# Fitting a helical minibinder to the ribonuclease P protein

The binder covers a surface rich in lysine and arginine on the ribonuclease P protein component from the Terrabacteria group. The site takes in a helix, the loop before it and a stretch near the N-terminus. All structures and binding effects here are predictions, with no binder made or tested.

Target sequence: MLEKKNRLLKRKEFSYVFHRGKRFSTKLVVLNYTPTKLPQFRVGFSVSKKIGKAVIRNKVKRRMREIVRSLKNQINDQYNYVFVARAGIEVASYDEIKQSIVYCLEKCGLTKKEPN

Starting binder: NEEEDQRLYAELEKIFKEAETAVLKEMAKGLSESEYFWLHALAMYEEMLRQVRALLKKAKNPEIRAEFEEEIRDIKEYIAETKESIAKVRAANQ

The two are predicted to dock like this:
Amino acid sequence: MLEKKNRLLKRKEFSYVFHRGKRFSTKLVVLNYTPTKLPQFRVGFSVSKKIGKAVIRNKVKRRMREIVRSLKNQINDQYNYVFVARAGIEVASYDEIKQSIVYCLEKCGLTKKEPN
Amino acid sequence: NEEEDQRLYAELEKIFKEAETAVLKEMAKGLSESEYFWLHALAMYEEMLRQVRALLKKAKNPEIRAEFEEEIRDIKEYIAETKESIAKVRAANQ
């Protein structure tokens, strides 16, 4: 098998993780997560209209996606994840958002024990 | 291959950064919420849609294709939201 599988949540998977998952909140993000039987994690992102105009929401969502992509080898594959943006994220730096995402993963025990 | 995938992500990033910069610059001028602002934003989102669709045609990696399809859905939502804003501004000016 030479092709990588899509790590984005499908619509029904997103709804399940978002509504049924365990929740952990930080200043900038809320993490929802639930176990998966899939070989790799899948992830979704939510940025509500309360965060700002369309261009701002897209910027935030894209930043969170980039951060998770950069961490893919460190994230526990036994779960699926939904990250929800909180107010204030629109003025946060890339590094601040990354620190918040990493903090969520570490505090919930969702990092791999043998990182690259 | 990974070098091509990285180039496509870089092209996507450039498309979004240029559009975000232009919109944010107009917002800083205090012109946000005007019909002129929203029409300008609509034209930019429509051009972004064209550009991302072109990138999707180049993408062979299913993971990248899925991400670009997600971006296209988001841009379509932004276009719809912008059209609603234009309609509201026009109604308020009557």

The binder has 94 residues and three helices. Each mutant is compared with the parent sequence, the best design up to that point. Mutated residues always belong to the binder, and their contact partners to the target.

## 1. Positions 16, 23, 32 and 33

This mutant has tyrosine in place of Phe16, isoleucine in place of Val23, glycine in place of Ser32 and leucine in place of Glu33. In the parent, Phe16 rests against target Asn58 and Arg62, Val23 meets Val55, and Glu33 forms a salt bridge with Lys53.

Predicted binding is weaker, so the parent stays. No reliable pose emerges, leaving the cause open.

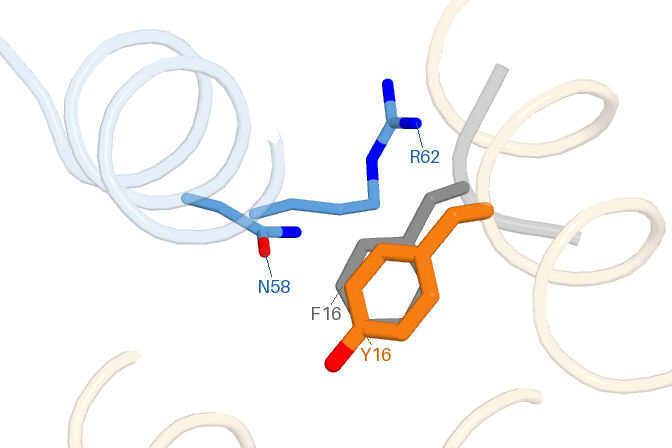
Tyrosine in place of Phe16 near target Asn58 and Arg62, with the old side chain gray, the new one orange and target residues blue. The close-ups each come from a single predicted structure, whose polar contacts are dashed; the text counts only contacts that most of the models share.

## 2. Positions 63, 70 and 78

Isoleucine goes in place of Glu63, tyrosine in place of Glu70 and tryptophan in place of Tyr78. The glutamates pair with target Arg7 and Lys61, respectively, and Tyr78 hydrogen-bonds to Asn58.

Predicted binding is about the same, and the parent is kept. Ile63 lies against Lys5 and Asn6, Tyr70 against Lys61, and Trp78 against Ala54 and Asn58. Packing may offset the lost polar bonds.

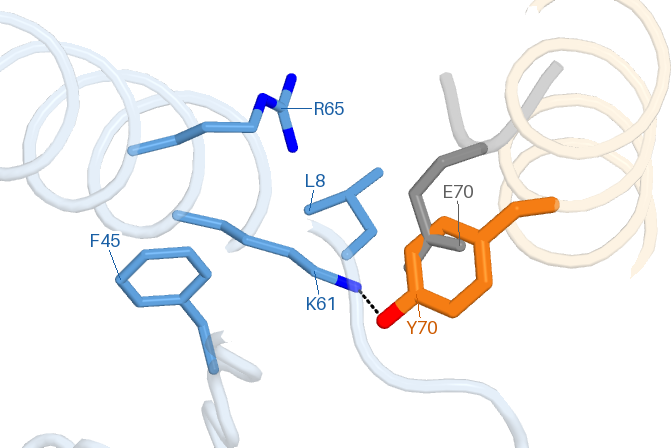
Tyrosine in place of Glu70, with target Leu8, Lys61 and Arg65.

## 3. Position 63

The only mutation is aspartate in place of Glu63, the third-helix partner of target Arg7.

The mutant is predicted to bind more tightly and becomes the parent sequence. Asp63 gives up the salt bridge and hydrogen-bonds to the backbone of Lys4, despite the like charge of target Glu3 nearby. The shorter side chain may allow a better fit, as the binder shifts and gains contacts with Met1 and Lys4.

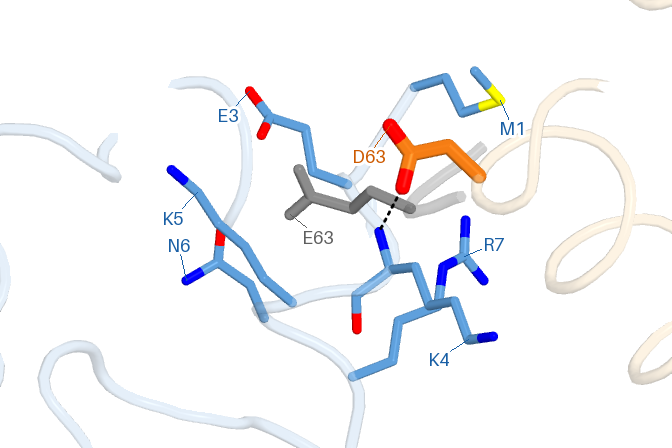
Aspartate in place of Glu63, with target Glu3, Lys4 and Arg7.

## 4. Positions 23, 26, 71 and 78

Here isoleucine is in place of Val23, lysine in place of Glu26, tyrosine in place of Glu71 and asparagine in place of Tyr78. Val23 touches target Val55, Glu71 pairs with Arg62 and Arg65, and Tyr78 contacts Ala54 and Asn58.

Tighter binding is predicted, and all four are carried forward. In a shifted pose, Ile23 still meets Val55 and Tyr71 lies along both arginines. Asn78 hydrogen-bonds to Asn58 and the Val55 backbone, so a compact amide may suit this spot.

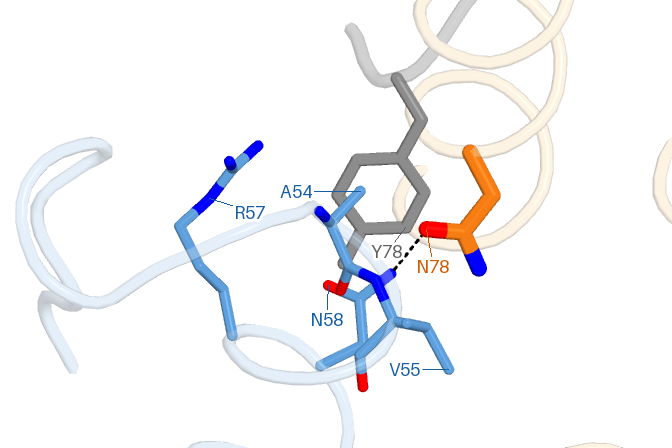
Asparagine in place of Tyr78, with target Ala54, Val55 and Asn58.

## 5. Positions 13, 45 and 85

The mutations are serine in place of Glu13, phenylalanine in place of Tyr45 and glutamine in place of Ser85. Glu13 sits near target Glu66, while Tyr45 grazes Val55 and Ser85 grazes Lys53.

This new parent is predicted to bind more tightly. Ser13 removes a like-charge pairing and Phe45 settles onto hydrophobic Val55, either of which could help.

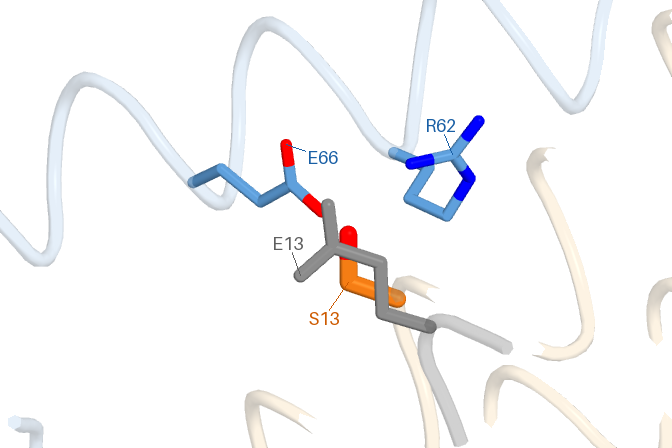
Serine in place of Glu13, with target Arg62 and Glu66.

## 6. Positions 20, 24 and 27

The first helix takes asparagine in place of Glu20, threonine in place of Leu24 and tyrosine in place of Met27. Glu20 pairs with target Arg62, Leu24 touches Ile56, and Met27 touches Lys53.

The mutant is predicted to bind much more weakly and is dropped. Its placement is uncertain, but losing both a salt bridge and hydrophobic cover is a plausible cause.

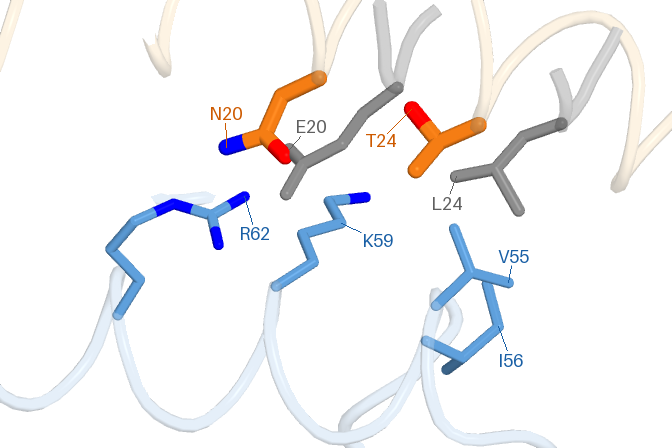
Asparagine in place of Glu20 and threonine in place of Leu24, with target Ile56, Lys59 and Arg62.

## 7. Positions 33, 38 and 64

Aspartate goes in place of Glu33, tyrosine in place of Trp38 and valine in place of Ile64. Only Trp38 has a steady partner, target Lys53.

Predicted binding tightens, making this the parent sequence. Asp33 forms a salt bridge with Lys53 and Tyr38 hydrogen-bonds to it, probably serving its charged tip better than packing does.

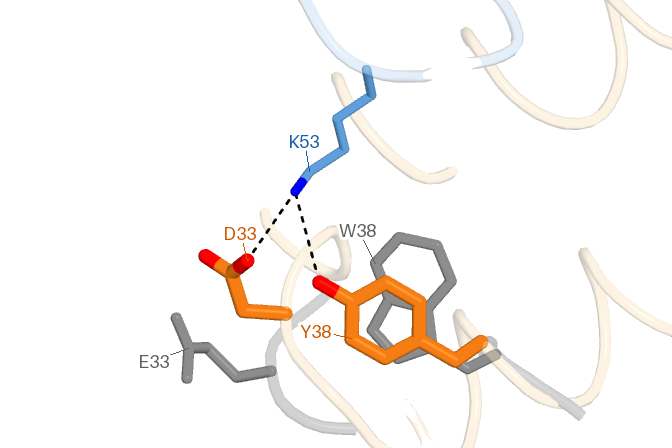
Tyrosine in place of Trp38 and aspartate in place of Glu33 around target Lys53, with the old binder overlaid on the new pose.

## 8. Positions 16, 74 and 78

This mutant carries leucine in place of Phe16, glutamate in place of Asp74 and leucine in place of Asn78. Phe16 and Asn78 both contact target Asn58, and Asp74 bridges Lys61 and Arg65.

Far weaker binding is predicted, and the parent remains. There is no trustworthy pose, though leucine cannot reproduce the hydrogen bond from Asn78.

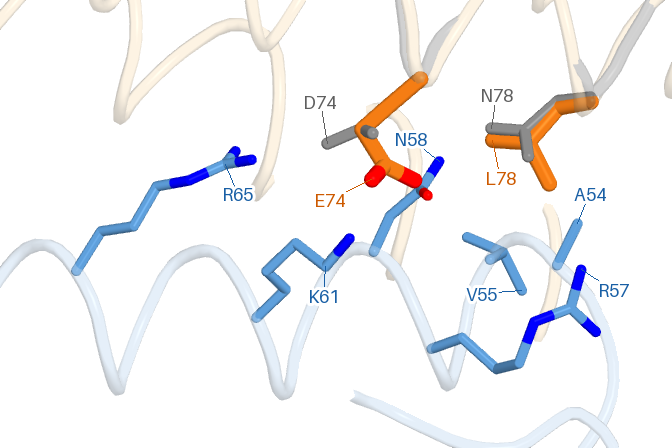
Leucine in place of Asn78 and glutamate in place of Asp74, overlaid on the parent's pose near target Asn58, Lys61 and Arg65.

## 9. Positions 9, 62 and 63

Glutamate is in place of Tyr9, serine in place of Pro62 and tyrosine in place of Asp63. Tyr9 leans on target Arg69, and the other two skim the N-terminal stretch.

The mutant is predicted to bind more weakly and is set aside. Glu9 pairs with Arg69 and Tyr63 packs against Asn6 and Arg7, so the new contacts do not explain the decline.

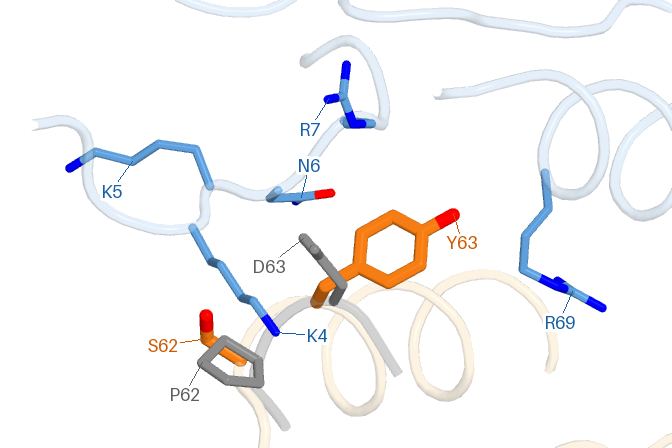
Tyrosine in place of Asp63 and serine in place of Pro62, with target Lys4, Lys5, Asn6 and Arg7.

## 10. Positions 16, 17, 33 and 71

The mutations are histidine in place of Phe16, glutamine in place of Lys17, tryptophan in place of Asp33 and glutamine in place of Tyr71. Asp33 pairs with target Lys53, and the others touch Arg62, Lys17 only lightly.

The parent stays, as predicted binding weakens. His16 hydrogen-bonds to Asn58, but Trp33 merely rests on Lys53, and the missing salt bridge may matter.

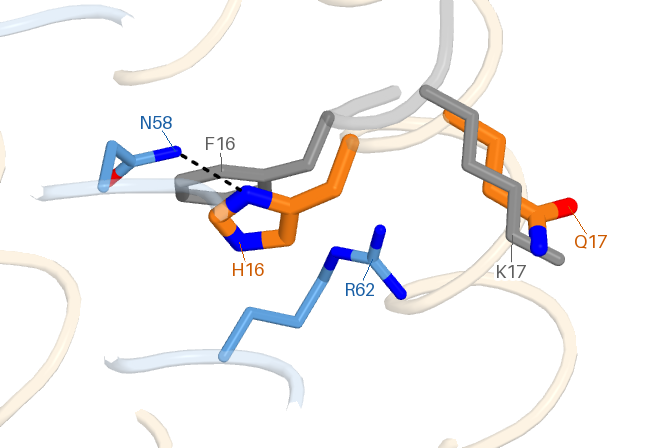
Histidine in place of Phe16 and glutamine in place of Lys17, with target Asn58 and Arg62.

## 11. Positions 16, 37, 67 and 70

Proline goes in place of Phe16, asparagine in place of Phe37, aspartate in place of Glu67 and glutamine in place of Glu70. Phe16 touches target Asn58 and Arg62, and Phe37 touches Lys53. Glu67 pairs with Arg69, and Glu70 with Arg65.

Predicted binding falls sharply, and the mutant is discarded. It has no dependable pose, possibly because proline disrupts the first helix.

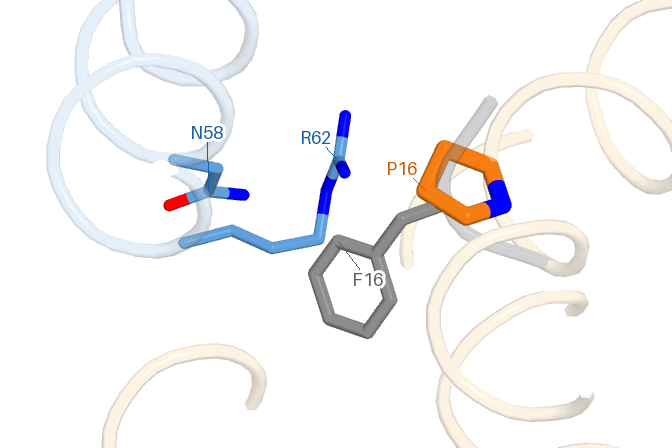
Proline in place of Phe16, overlaid on the parent's pose near target Asn58 and Arg62.

## 12. Positions 17, 63 and 71

Here isoleucine is in place of Lys17, glutamate in place of Asp63 and leucine in place of Tyr71. Lys17 brushes target Arg62, Asp63 skims the N-terminal stretch, and Tyr71 covers Arg62 and Arg65.

Predicted binding hardly changes, so the parent stands. Glu63 pairs with Arg7 and Lys72, and Ile17 meets Arg62, while Leu71 holds only Arg65. Gains and losses may cancel.

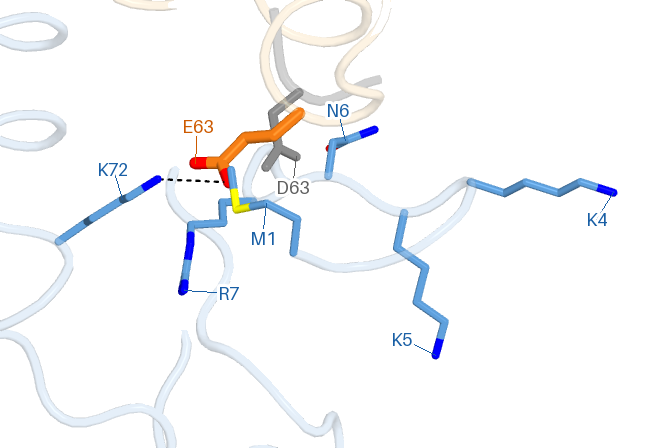
Glutamate in place of Asp63, with target Arg7 and Lys72.

## 13. Positions 9, 38 and 81

This mutant has phenylalanine in place of Tyr9, tryptophan in place of Tyr38 and tyrosine in place of Glu81. Tyr9 touches target Arg69, Tyr38 hydrogen-bonds to Lys53, and Glu81 pairs with Arg57.

It is predicted to bind far more weakly and is not kept. Phe9 retains Arg69, but Trp38 has no steady partner and Tyr81 rests on Ala54. The two lost polar bonds are likely contributors.

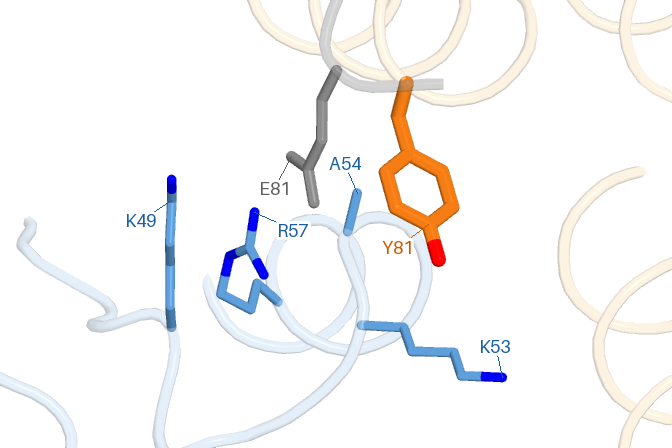
Tyrosine in place of Glu81, with target Ala54 and Arg57.

## 14. Positions 9, 67, 70 and 74

Glutamate goes in place of Tyr9, alanine in place of Glu67, lysine in place of Glu70 and tyrosine in place of Asp74. Tyr9 touches target Arg69, and the three acids pair with Arg69, Arg65 and Lys61 between them.

Much weaker predicted binding leaves the parent unchanged. No convincing pose forms, probably because the third helix loses its charge match to the target.

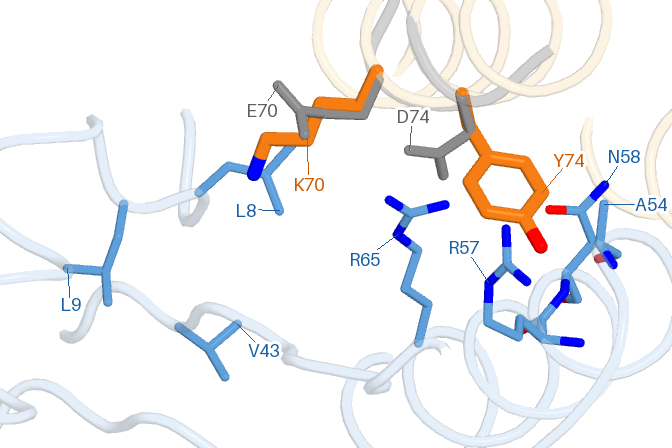
Tyrosine in place of Asp74 and lysine in place of Glu70, overlaid on the parent's pose near target Leu8, Asn58 and Arg65.

## 15. Positions 33, 62, 70 and 74

The mutations are glutamate in place of Asp33, lysine in place of Pro62, aspartate in place of Glu70 and glutamate in place of Asp74. The acids pair with target Lys53, Lys61 and Arg65, while Pro62 grazes Lys5.

The mutant is dropped, being predicted to bind much more weakly. The salt bridges survive, but Lys62 sits near Arg7. Repulsion, or the altered reach of the acids, could be responsible.

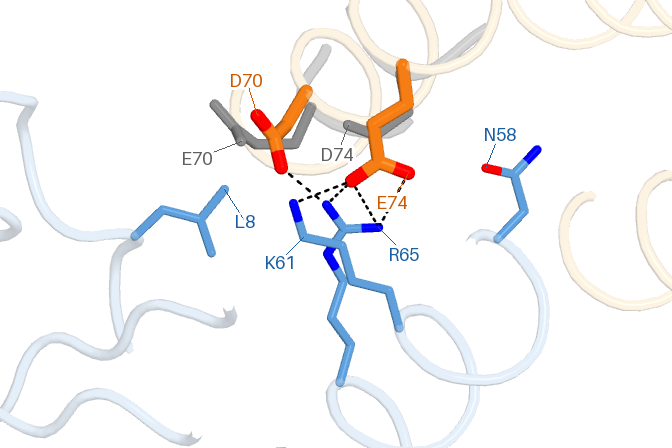
Glutamate in place of Asp74 and aspartate in place of Glu70, with target Leu8, Lys61 and Arg65.

## 16. Positions 12, 66, 67 and 71

Isoleucine is in place of Leu12, glycine in place of Ala66, alanine in place of Glu67 and tryptophan in place of Tyr71. Leu12 grazes target Arg62, Ala66 touches Asn6, Glu67 pairs with Arg69, and Tyr71 covers Arg62 and Arg65.

Predicted binding is far weaker, and the parent holds. Trp71 keeps only Arg65, Ala67 cannot bond to Arg69, and flexible Gly66 may loosen the helix.

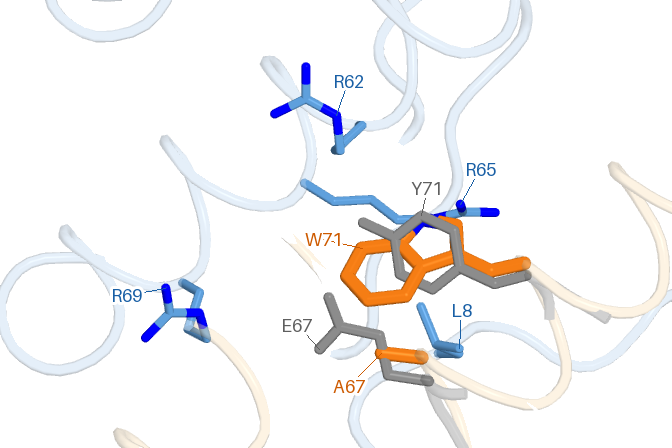
Tryptophan in place of Tyr71 and alanine in place of Glu67, with target Arg62, Arg65 and Arg69.

## 17. Positions 12, 16, 52 and 71

This mutant carries glutamate in place of Leu12, serine in place of Phe16, isoleucine in place of Val52 and glutamine in place of Tyr71. Leu12 grazes target Arg62, Phe16 lies against Asn58 and Arg62, and Tyr71 against Arg62 and Arg65.

It is predicted to bind more tightly and becomes the parent sequence. Gln71 keeps Arg65, Ser16 only brushes Arg62, and Glu12 approaches the like-charged Glu66, none of which explains the gain. Removing two rings may make room, since binder Glu20 now hydrogen-bonds to Asn58 and Asp63 to the Arg7 backbone.

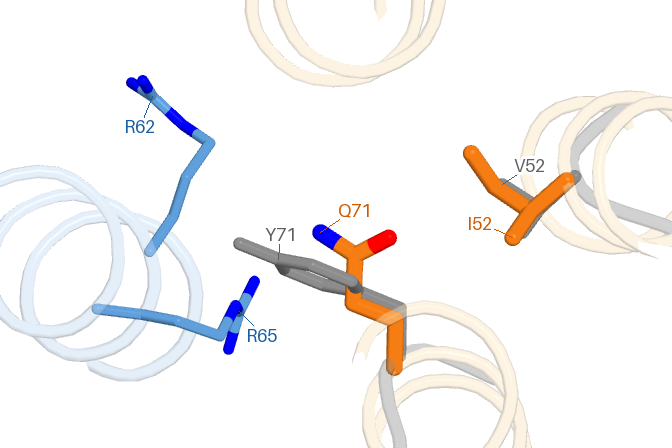
Glutamine in place of Tyr71 and isoleucine in place of Val52, with target Arg62 and Arg65.

## 18. Position 67

The single mutation is glutamine in place of Glu67, which pairs with target Arg65 and Arg69.

Predicted binding is essentially level, and the parent is retained. Gln67 rests on Arg65 and hydrogen-bonds to Arg69, suggesting that a neutral side chain of equal reach suffices.

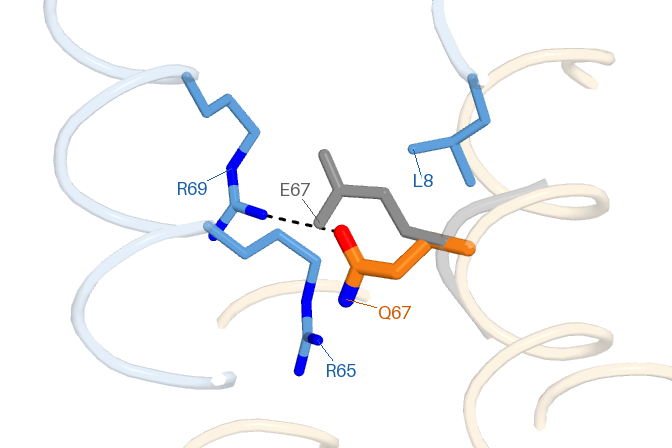
Glutamine in place of Glu67, with target Arg65 and Arg69.

## 19. Positions 13, 33, 71 and 78

Methionine goes in place of Ser13, and leucine in place of Asp33, Gln71 and Asn78. Ser13 skims target Arg62 and Glu66, Asp33 pairs with Lys53, Gln71 touches Arg65, and Asn78 touches Ala54.

The mutant is predicted to bind far more weakly and is discarded. No reliable pose is found, and four nonpolar replacements probably suit this charged surface poorly.

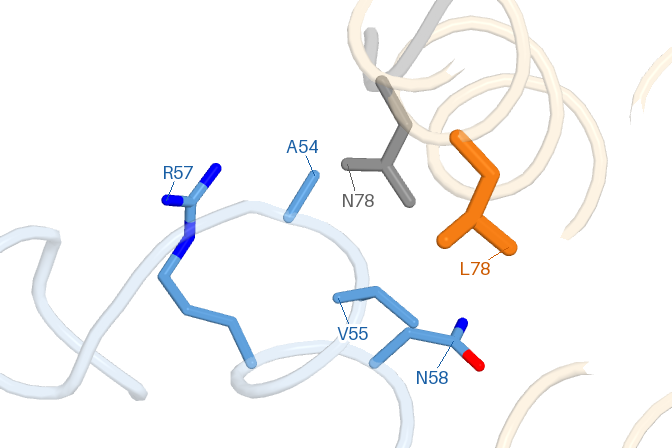
Leucine in place of Asn78, with target Ala54, Arg57 and Asn58.

## What this target wants from a binder

The best design is mutant 17, which accumulates the mutations of mutants 3, 4, 5 and 7. Its interface is confidently modelled, and it is predicted to bind far more tightly than the start.

Final binder: NEEEDQRLYAEESKISKEAETAILKKMAKGLSDSEYFYLHALAMFEEMLRQIRALLKKAKNPDVRAEFEEQIRDIKENIAETKEQIAKVRAANQ

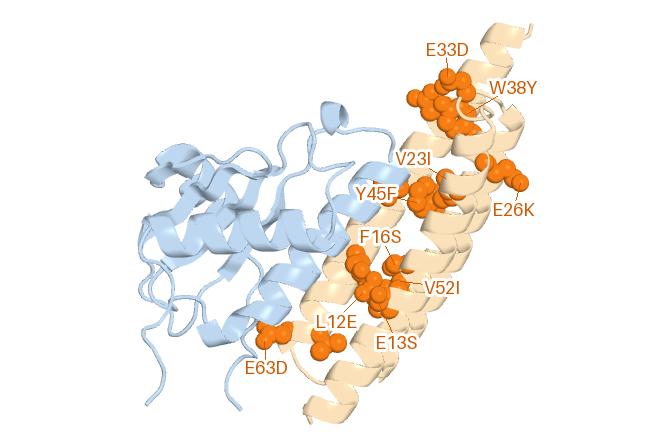
The final complex, with the target pale blue, the binder pale orange and side chains that differ from the start as orange spheres.

The predictions favor acids facing the target's basic residues: binder Glu20 at Arg62, Glu70 and Asp74 at Lys61, and Glu81 at Arg57. Position 67 accepts glutamate or glutamine at Arg65 and Arg69, with binder Tyr9 also against Arg69. Target Lys53 appears best served by binder Asp33 and Tyr38.

Hydrophobic side chains are favored around target Val55, where binder Ile23, Leu24 and Phe45 gather. The best design has compact polar residues at binder positions 13, 16, 63, 71 and 78, although only the gain from Asp63 is isolated.

The predictions argue against nonpolar residues at binder position 33, leucine at 78, alanine at 67, replacing Asp74, lysine facing the basic surface at 62 or 70, and helix breakers at 16 or 66. These warnings come from combined mutations, so each remains an inference.